Interviewer: The starting design is a nanobody against a DUF4116 domain-containing protein from Clostridioides.

Target: MQHEINLKRVSENGLYLKEVKEQTEDICLESVRQNGVYLYFVKNQTDDICREALKSNASAIYFIDSKKIDEYIEKFNIRELKATDTNKGVIAVKENGEWLFSLDCQKNISKDEFIDMIYNMDNVNKQIYTDFIENLG

Nanobody: EVKLVESGGGLVQPGGSLRLSCAASGFSFSISTMGWYRQTPGKQRDLVADIELGDITDYGDSVKGRFTISRDNTKNTVYLQMNSLKPEDTAVYYCAAKLRRFSPERYWGQGTQVTVSS

Predicted structure:
Amino acid sequence: MQHEINLKRVSENGLYLKEVKEQTEDICLESVRQNGVYLYFVKNQTDDICREALKSNASAIYFIDSKKIDEYIEKFNIRELKATDTNKGVIAVKENGEWLFSLDCQKNISKDEFIDMIYNMDNVNKQIYTDFIENLG
Amino acid sequence: EVKLVESGGGLVQPGGSLRLSCAASGFSFSISTMGWYRQTPGKQRDLVADIELGDITDYGDSVKGRFTISRDNTKNTVYLQMNSLKPEDTAVYYCAAKLRRFSPERYWGQGTQVTVSS
């Protein structure tokens, strides 16, 4: 009964995970699939939960357990363009042969969507973003 | 490089109000935990307020109901509205950022003085 209530509430709003005291893997997966940054609230990070979080939002890498973070960077081909005063931060992850991008910590978008966003930016050095894409290989 | 710049401190009479601002750059602001801490001479920095992912807030007991933390992710700015100020609120107020959940690392601004005296 409580499990079903929690799963329903989390399915309606992934942030409800914060209020769940007994987090089961299926409840956590439901939350991070909506937005990977909700990994922030997961108490017991399994490989499946971390994978689904990164697939949803590559910026979830900031919330992966420090003992495992290097493993996930390598396993998921995580690449980072650090934010500065003149550019937004970008995290890239490779899933099923395709690069996905979390620009300014937003949920992942495709390479084509990312390129479109770059070209619609005003008053920015777009070359830093295109260089980042080209260096991914 | 992480940069935090506080403003809005000053001298105010008891019962008055101040609004502190902290402009942030060089990190992923919207998913970071932002906070305000305060310190009086000879004491450790105490949490005043923080704001987490999802705009979840927490407050020190002595400021609940009087202080409000908020942020504007489009401006990369966190605010502290301080109302009903008391002499014991006198301190240097520091903006802080925590970028990773499992790292102890916090980044600090240089601080802004708030003085409450008649």

How does it sit?

Designer: Every structure and outcome here is computed, not measured. Numbered sequentially, the binder's Ile31 in CDR1 rests on target Tyr62, Phe63 and Cys105. CDR2 covers target Tyr40 and Phe41. In CDR3, Arg101 hydrogen-bonds to the target backbone around Tyr40, while Phe102 lies along target Phe63, Ile64 and Asp65. This is our first reference.

Interviewer: What do T33F and I56D do?

Designer: The variant ranks worse. Binder Phe33 meets target Tyr40, and the pose shifts. Position 56 trades packing on target Lys18 and Phe41 for a salt bridge with Lys18, possibly offset by repulsion from neighbouring Glu19.

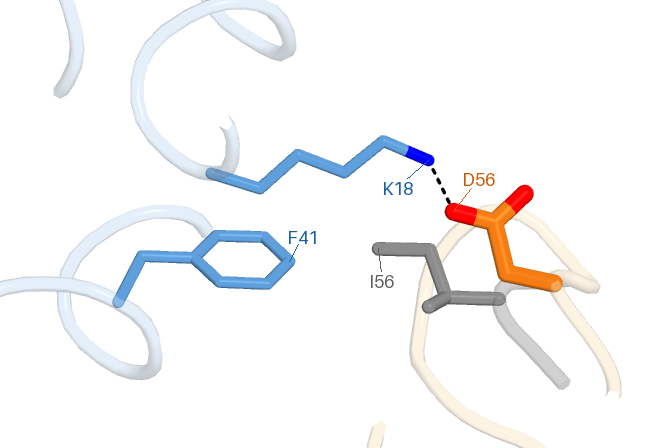
I56D beside target Lys18 and Phe41, with the old side chain gray, the new orange and target residues blue. The close-ups each come from a single predicted structure, whose polar contacts are dashed; the description keeps to bonds found in a majority of the models.

Interviewer: And F102Y?

Designer: Its predicted effect is negative. The pose shifts, and the ring, now carrying a hydroxyl, leaves the target's Phe63 to Asp65 stretch for Phe41, Val42 and Lys43.

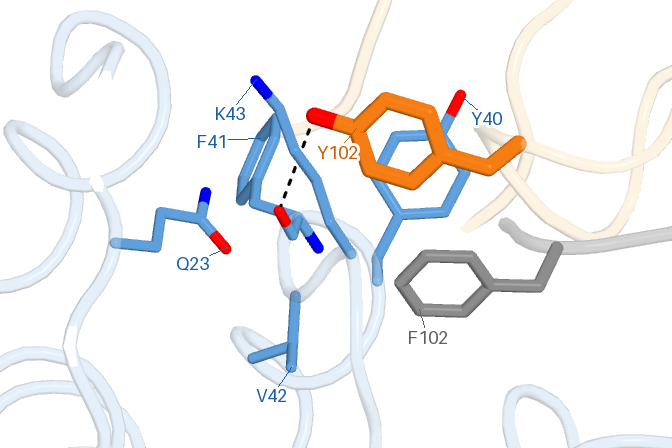
F102Y near target Phe41, Val42 and Lys43, with the old binder laid onto the new pose.

Interviewer: What about R101W?

Designer: It ranks worse, with no reliable placement. Tryptophan probably cannot reproduce arginine's hydrogen bonds to the backbone of target Leu39, Tyr40 and Val42.

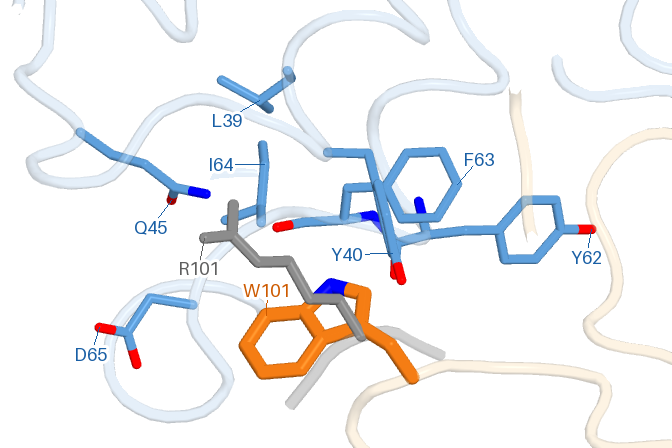
R101W with target Leu39, Tyr40 and Phe63.

Interviewer: S28I, E52Q, I56K and R101M together?

Designer: This ranks worse. The binder sits differently, with Ile28 against the target's Tyr62 region and Met101 on target Tyr40 and Phe41. Binder positions 52 and 56 lose their steady contacts.

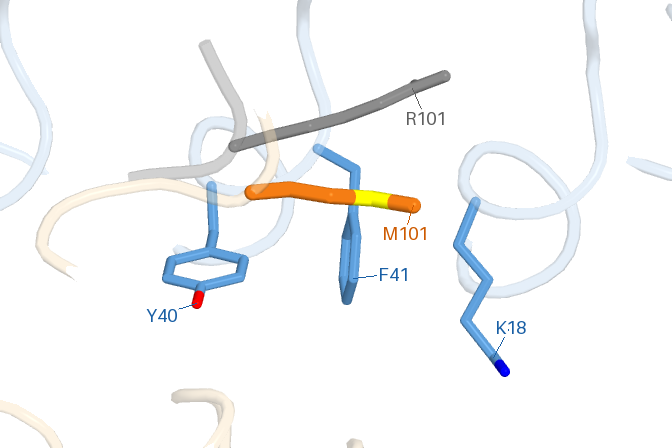
R101M near target Lys18, Tyr40 and Phe41, with the old binder laid onto the new pose.

Interviewer: How about F27V, S28R, L99F and R100W?

Designer: The effect is negative. Binder Arg28 gains packing on target Tyr62 and Cys105, but position 100 gives up its hold on Tyr62. The new rings only graze target Phe63, and binder Val27 has no stable partner.

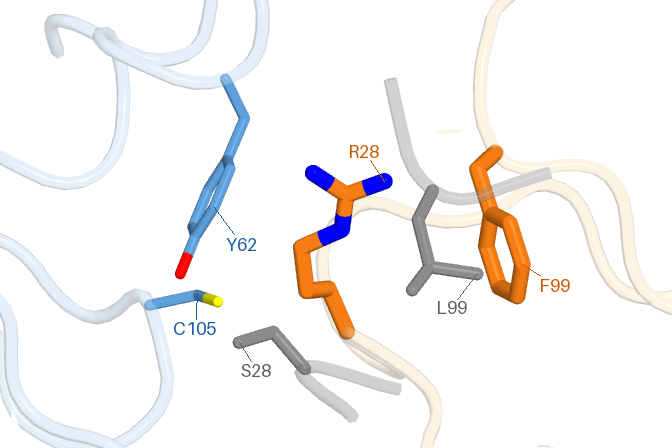
S28R and L99F with target Tyr62 and Cys105.

Interviewer: What of I31V, E52V, R101K and F102Y?

Designer: This ranks better and becomes the reference. Binder Val31 stays on target Tyr62 and Cys105, and Val52 on target Tyr40, without glutamate's hydrogen bond. Binder Lys101 still bonds to Tyr40's backbone and adds a backbone-to-backbone hydrogen bond with Tyr62. Binder Tyr102 now stays along target Phe63 to Asp65, so its placement seems to depend on the accompanying changes. No single mutation can take the credit.

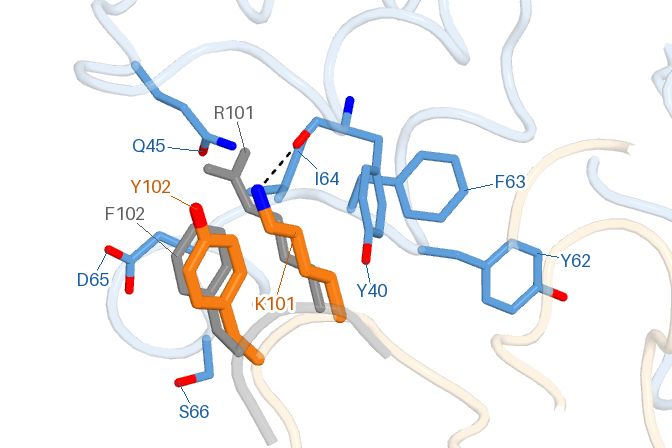
R101K and F102Y with target Tyr40 and Tyr62 through Ser66.

Interviewer: And Y102N?

Designer: It ranks far worse. Asparagine makes no lasting contact where tyrosine covered target Phe63 to Asp65, and binder Lys101 loses its bond to target Tyr62. The broad ring probably anchors the loop.

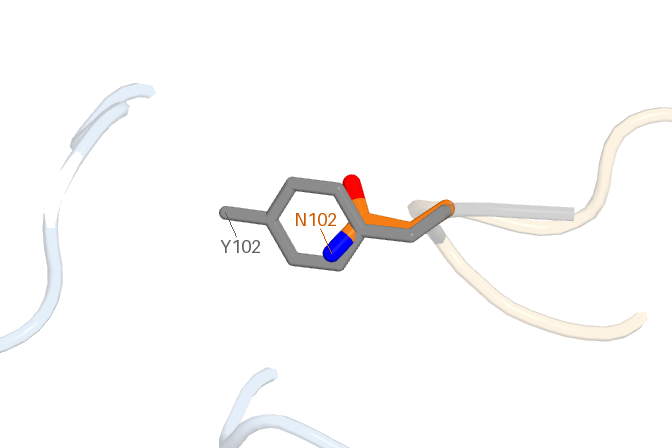
Y102N, with the old binder laid onto the new pose.

Interviewer: What happens with S28I, V31Y, L53R and R100G?

Designer: The predicted effect is strongly negative, and the pose is uncertain. Binder Leu53 had rested on target Val37, Phe41 and Phe63, and Arg100 had paired with target Glu80. Losing either could matter.

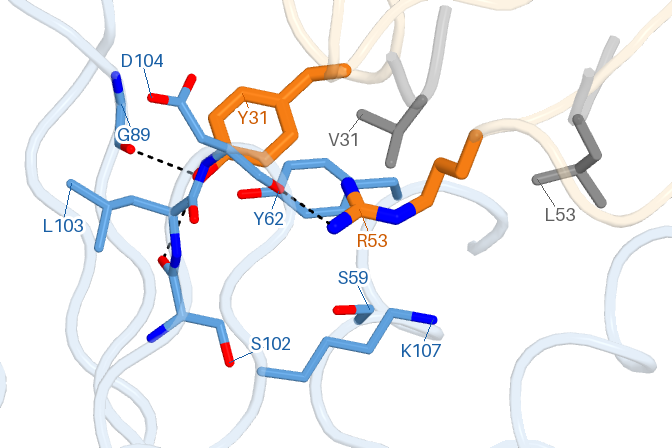
V31Y and L53R with target Ser59, Tyr62 and Asp104.

Interviewer: L53Q with L99W?

Designer: The pair ranks far worse, with no dependable pose. Polar glutamine may suit leucine's hydrophobic patch poorly, or tryptophan may be too bulky where binder Leu99 only brushed target Tyr62.

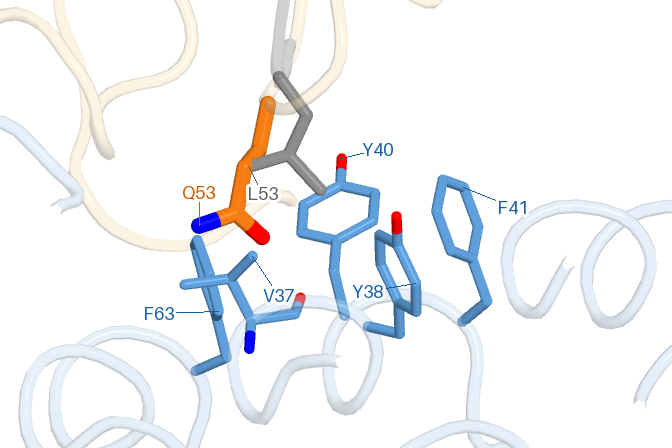
L53Q near target Val37, Phe41 and Phe63, with the variant laid onto the earlier pose.

Interviewer: What does R100S do?

Designer: It has a large negative effect. Arginine lay against target Tyr62 and Ile69 and formed a salt bridge with Glu80, whereas short, neutral serine hardly reaches Tyr62. Binder Lys101's bond to Tyr62 also goes. Both length and charge may count.

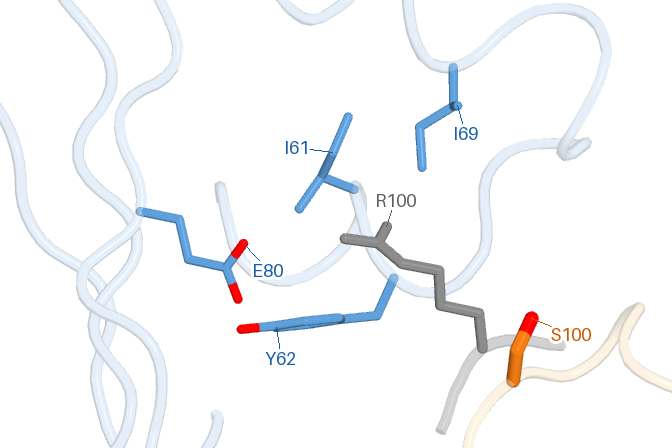
R100S with target Tyr62, Ile69 and Glu80.

Interviewer: And G26A, I56V, L99I and K101F?

Designer: That variant ranks far worse. Binder residue 101 abandons target Tyr40 for a patch around Ile61, Ile69 and Ile73. In the shifted pose CDR2 gains contacts, but binder Tyr102 comes off target Phe63 to Asp65, which may outweigh them.

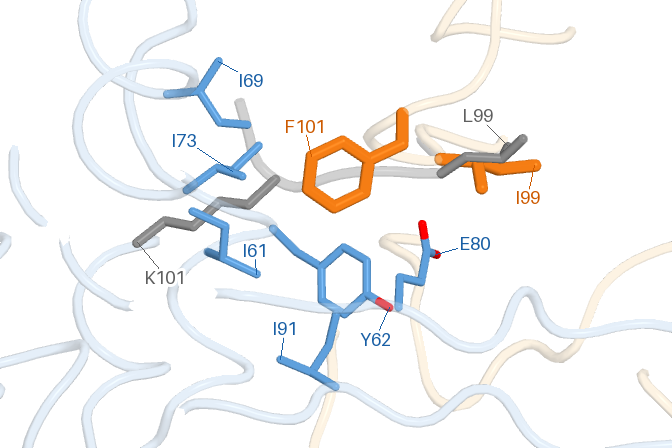
K101F and L99I near target Ile61, Tyr62 and Ile69, with the old binder laid onto the new pose.

Interviewer: What about V52T?

Designer: The predicted effect is positive, making this the reference. Threonine resembles valine in shape and still rests on target Tyr40. Binder Leu53 regains Tyr40, and Gly54's backbone hydrogen-bonds to target Lys18, so the benefit may come through these neighbours.

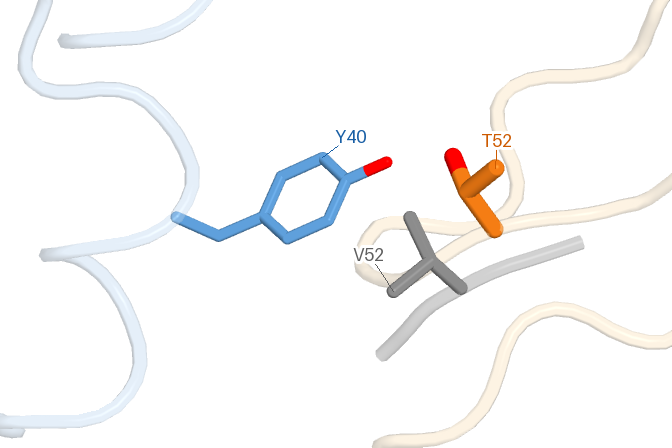
V52T with target Tyr40.

Interviewer: V31I, T52P, K101R and Y102F?

Designer: Together they rank far worse, leaving no trustworthy pose. Three mutations restore starting residues, so suspicion falls on proline, whose constrained backbone could distort CDR2 beside target Tyr40.

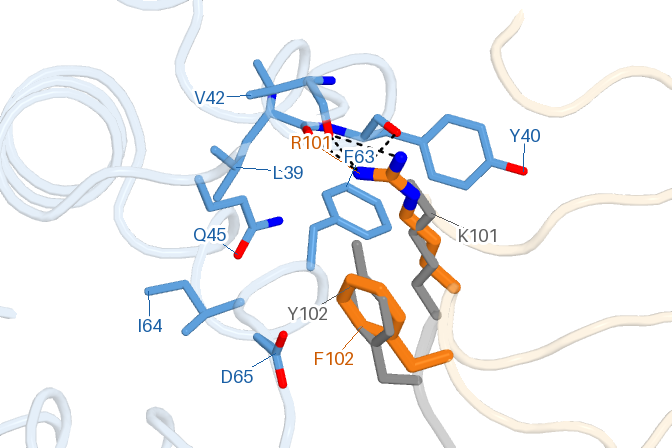
K101R and Y102F with target Tyr40, Phe63 and Asp65.

Interviewer: How do V31I and T52I fare?

Designer: They rank worse. Binder Ile31 adds target Ser59, Ile52 keeps target Tyr40, and Arg100 pairs with target Glu80. However, binder Gly54 loses its bond to target Lys18, perhaps the costlier change.

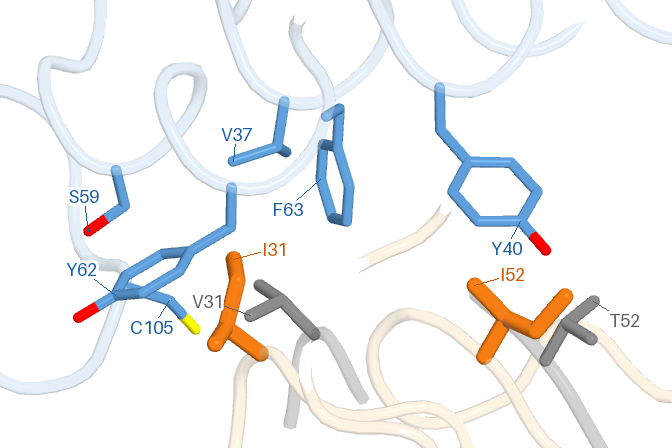
V31I and T52I with target Tyr40, Ser59 and Tyr62.

Interviewer: And F27L with T52R?

Designer: This ranks better and is carried forward as the reference. Like their predecessors, binder Leu27 skims target Ala83 and Arg52 lies against target Tyr40, so their own contacts don't explain it. Elsewhere, binder Ser28 gains target Cys105, Leu99 settles on target Tyr62, and Arg100 forms the salt bridge with target Glu80.

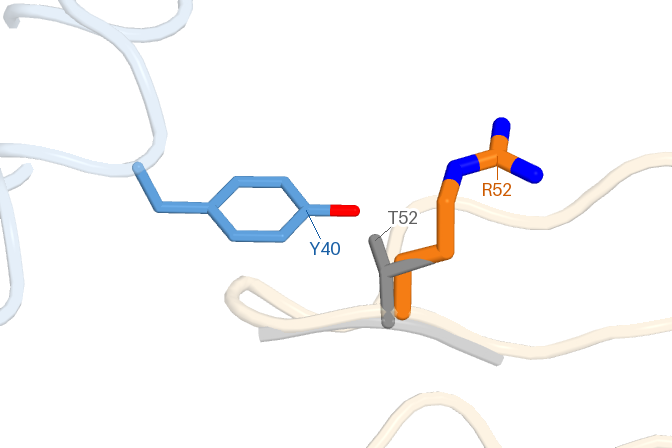
T52R with target Tyr40.

Interviewer: What of G26L, S28K, G54S and Y102W?

Designer: The effect is strongly negative, and no clear pose emerges. Every mutation adds bulk, possibly disturbing binder Ser28 on target Cys105, Gly54's bond to target Lys18, or the fit of the ring at binder position 102.

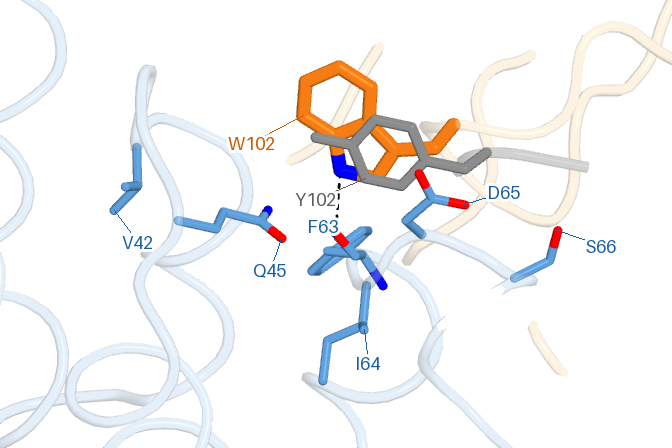
Y102W with target Phe63 through Ser66.

Interviewer: S28H, V31I, T33L and Y102N?

Designer: The variant ranks far worse. Binder His28 hydrogen-bonds to target Tyr62 and Ile31 packs more widely, but Asn102 holds nothing steadily. CDR3 also loses its Glu80 salt bridge and Tyr62 backbone bond to the target. Given its effect alone, Y102N is the likely cause.

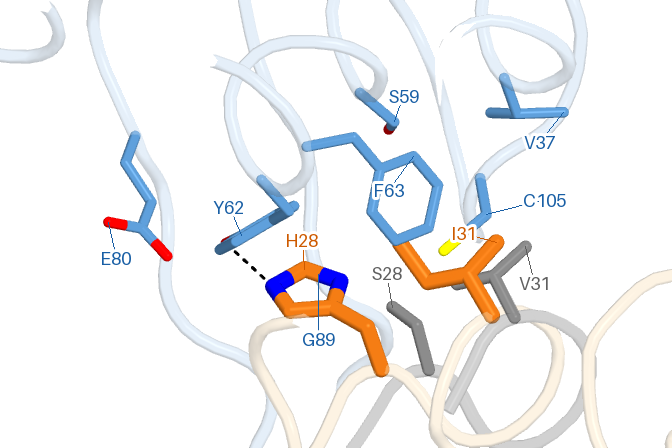
S28H and V31I with target Tyr62, Phe63 and Cys105.

Interviewer: Which design ranks best overall?

Designer: The one carrying F27L, I31V, E52R, R101K and F102Y. It ranks far better than the start, with a confidently predicted interface.

Sequence: EVKLVESGGGLVQPGGSLRLSCAASGLSFSVSTMGWYRQTPGKQRDLVADIRLGDITDYGDSVKGRFTISRDNTKNTVYLQMNSLKPEDTAVYYCAAKLRKYSPERYWGQGTQVTVSS

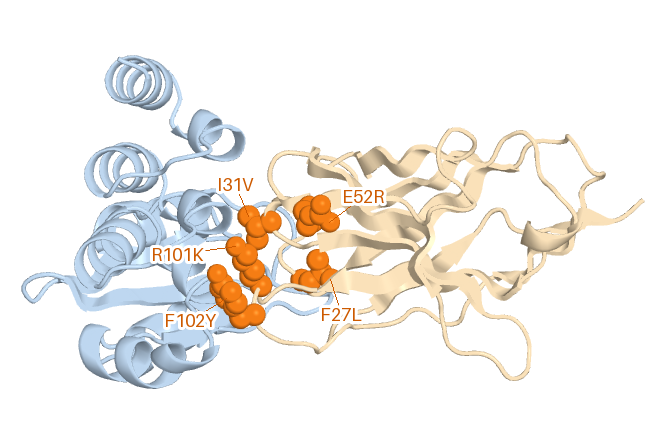
The final complex, with the target pale blue, the binder pale orange and side chains that differ from the start as orange spheres.

Interviewer: What does this target want from a binder?

Designer: The predictions favor a CDR3 with a long, positive Arg100 reaching target Tyr62 and Glu80, a flexible hydrogen-bond donor like Lys101 at target Tyr40's backbone, and an aromatic Tyr102 along target Phe63 to Ser66. Single mutations support the importance of each position.

In CDR2, they favor hydrophobic Leu53 and Ile56 around target Phe41, and Gly54's backbone within reach of target Lys18, though that evidence comes from combined mutations. Binder position 52 rests on target Tyr40, where threonine outranks valine and arginine does better still alongside F27L. In CDR1, small Ser28 and Val31 suffice against target Cys105.

The predictions argue against short polar residues at binder positions 100 and 102, aromatics at 101 and, less certainly, polar residues at 53 or proline at 52. Extra packing elsewhere is not expected to make up for dislodging CDR3.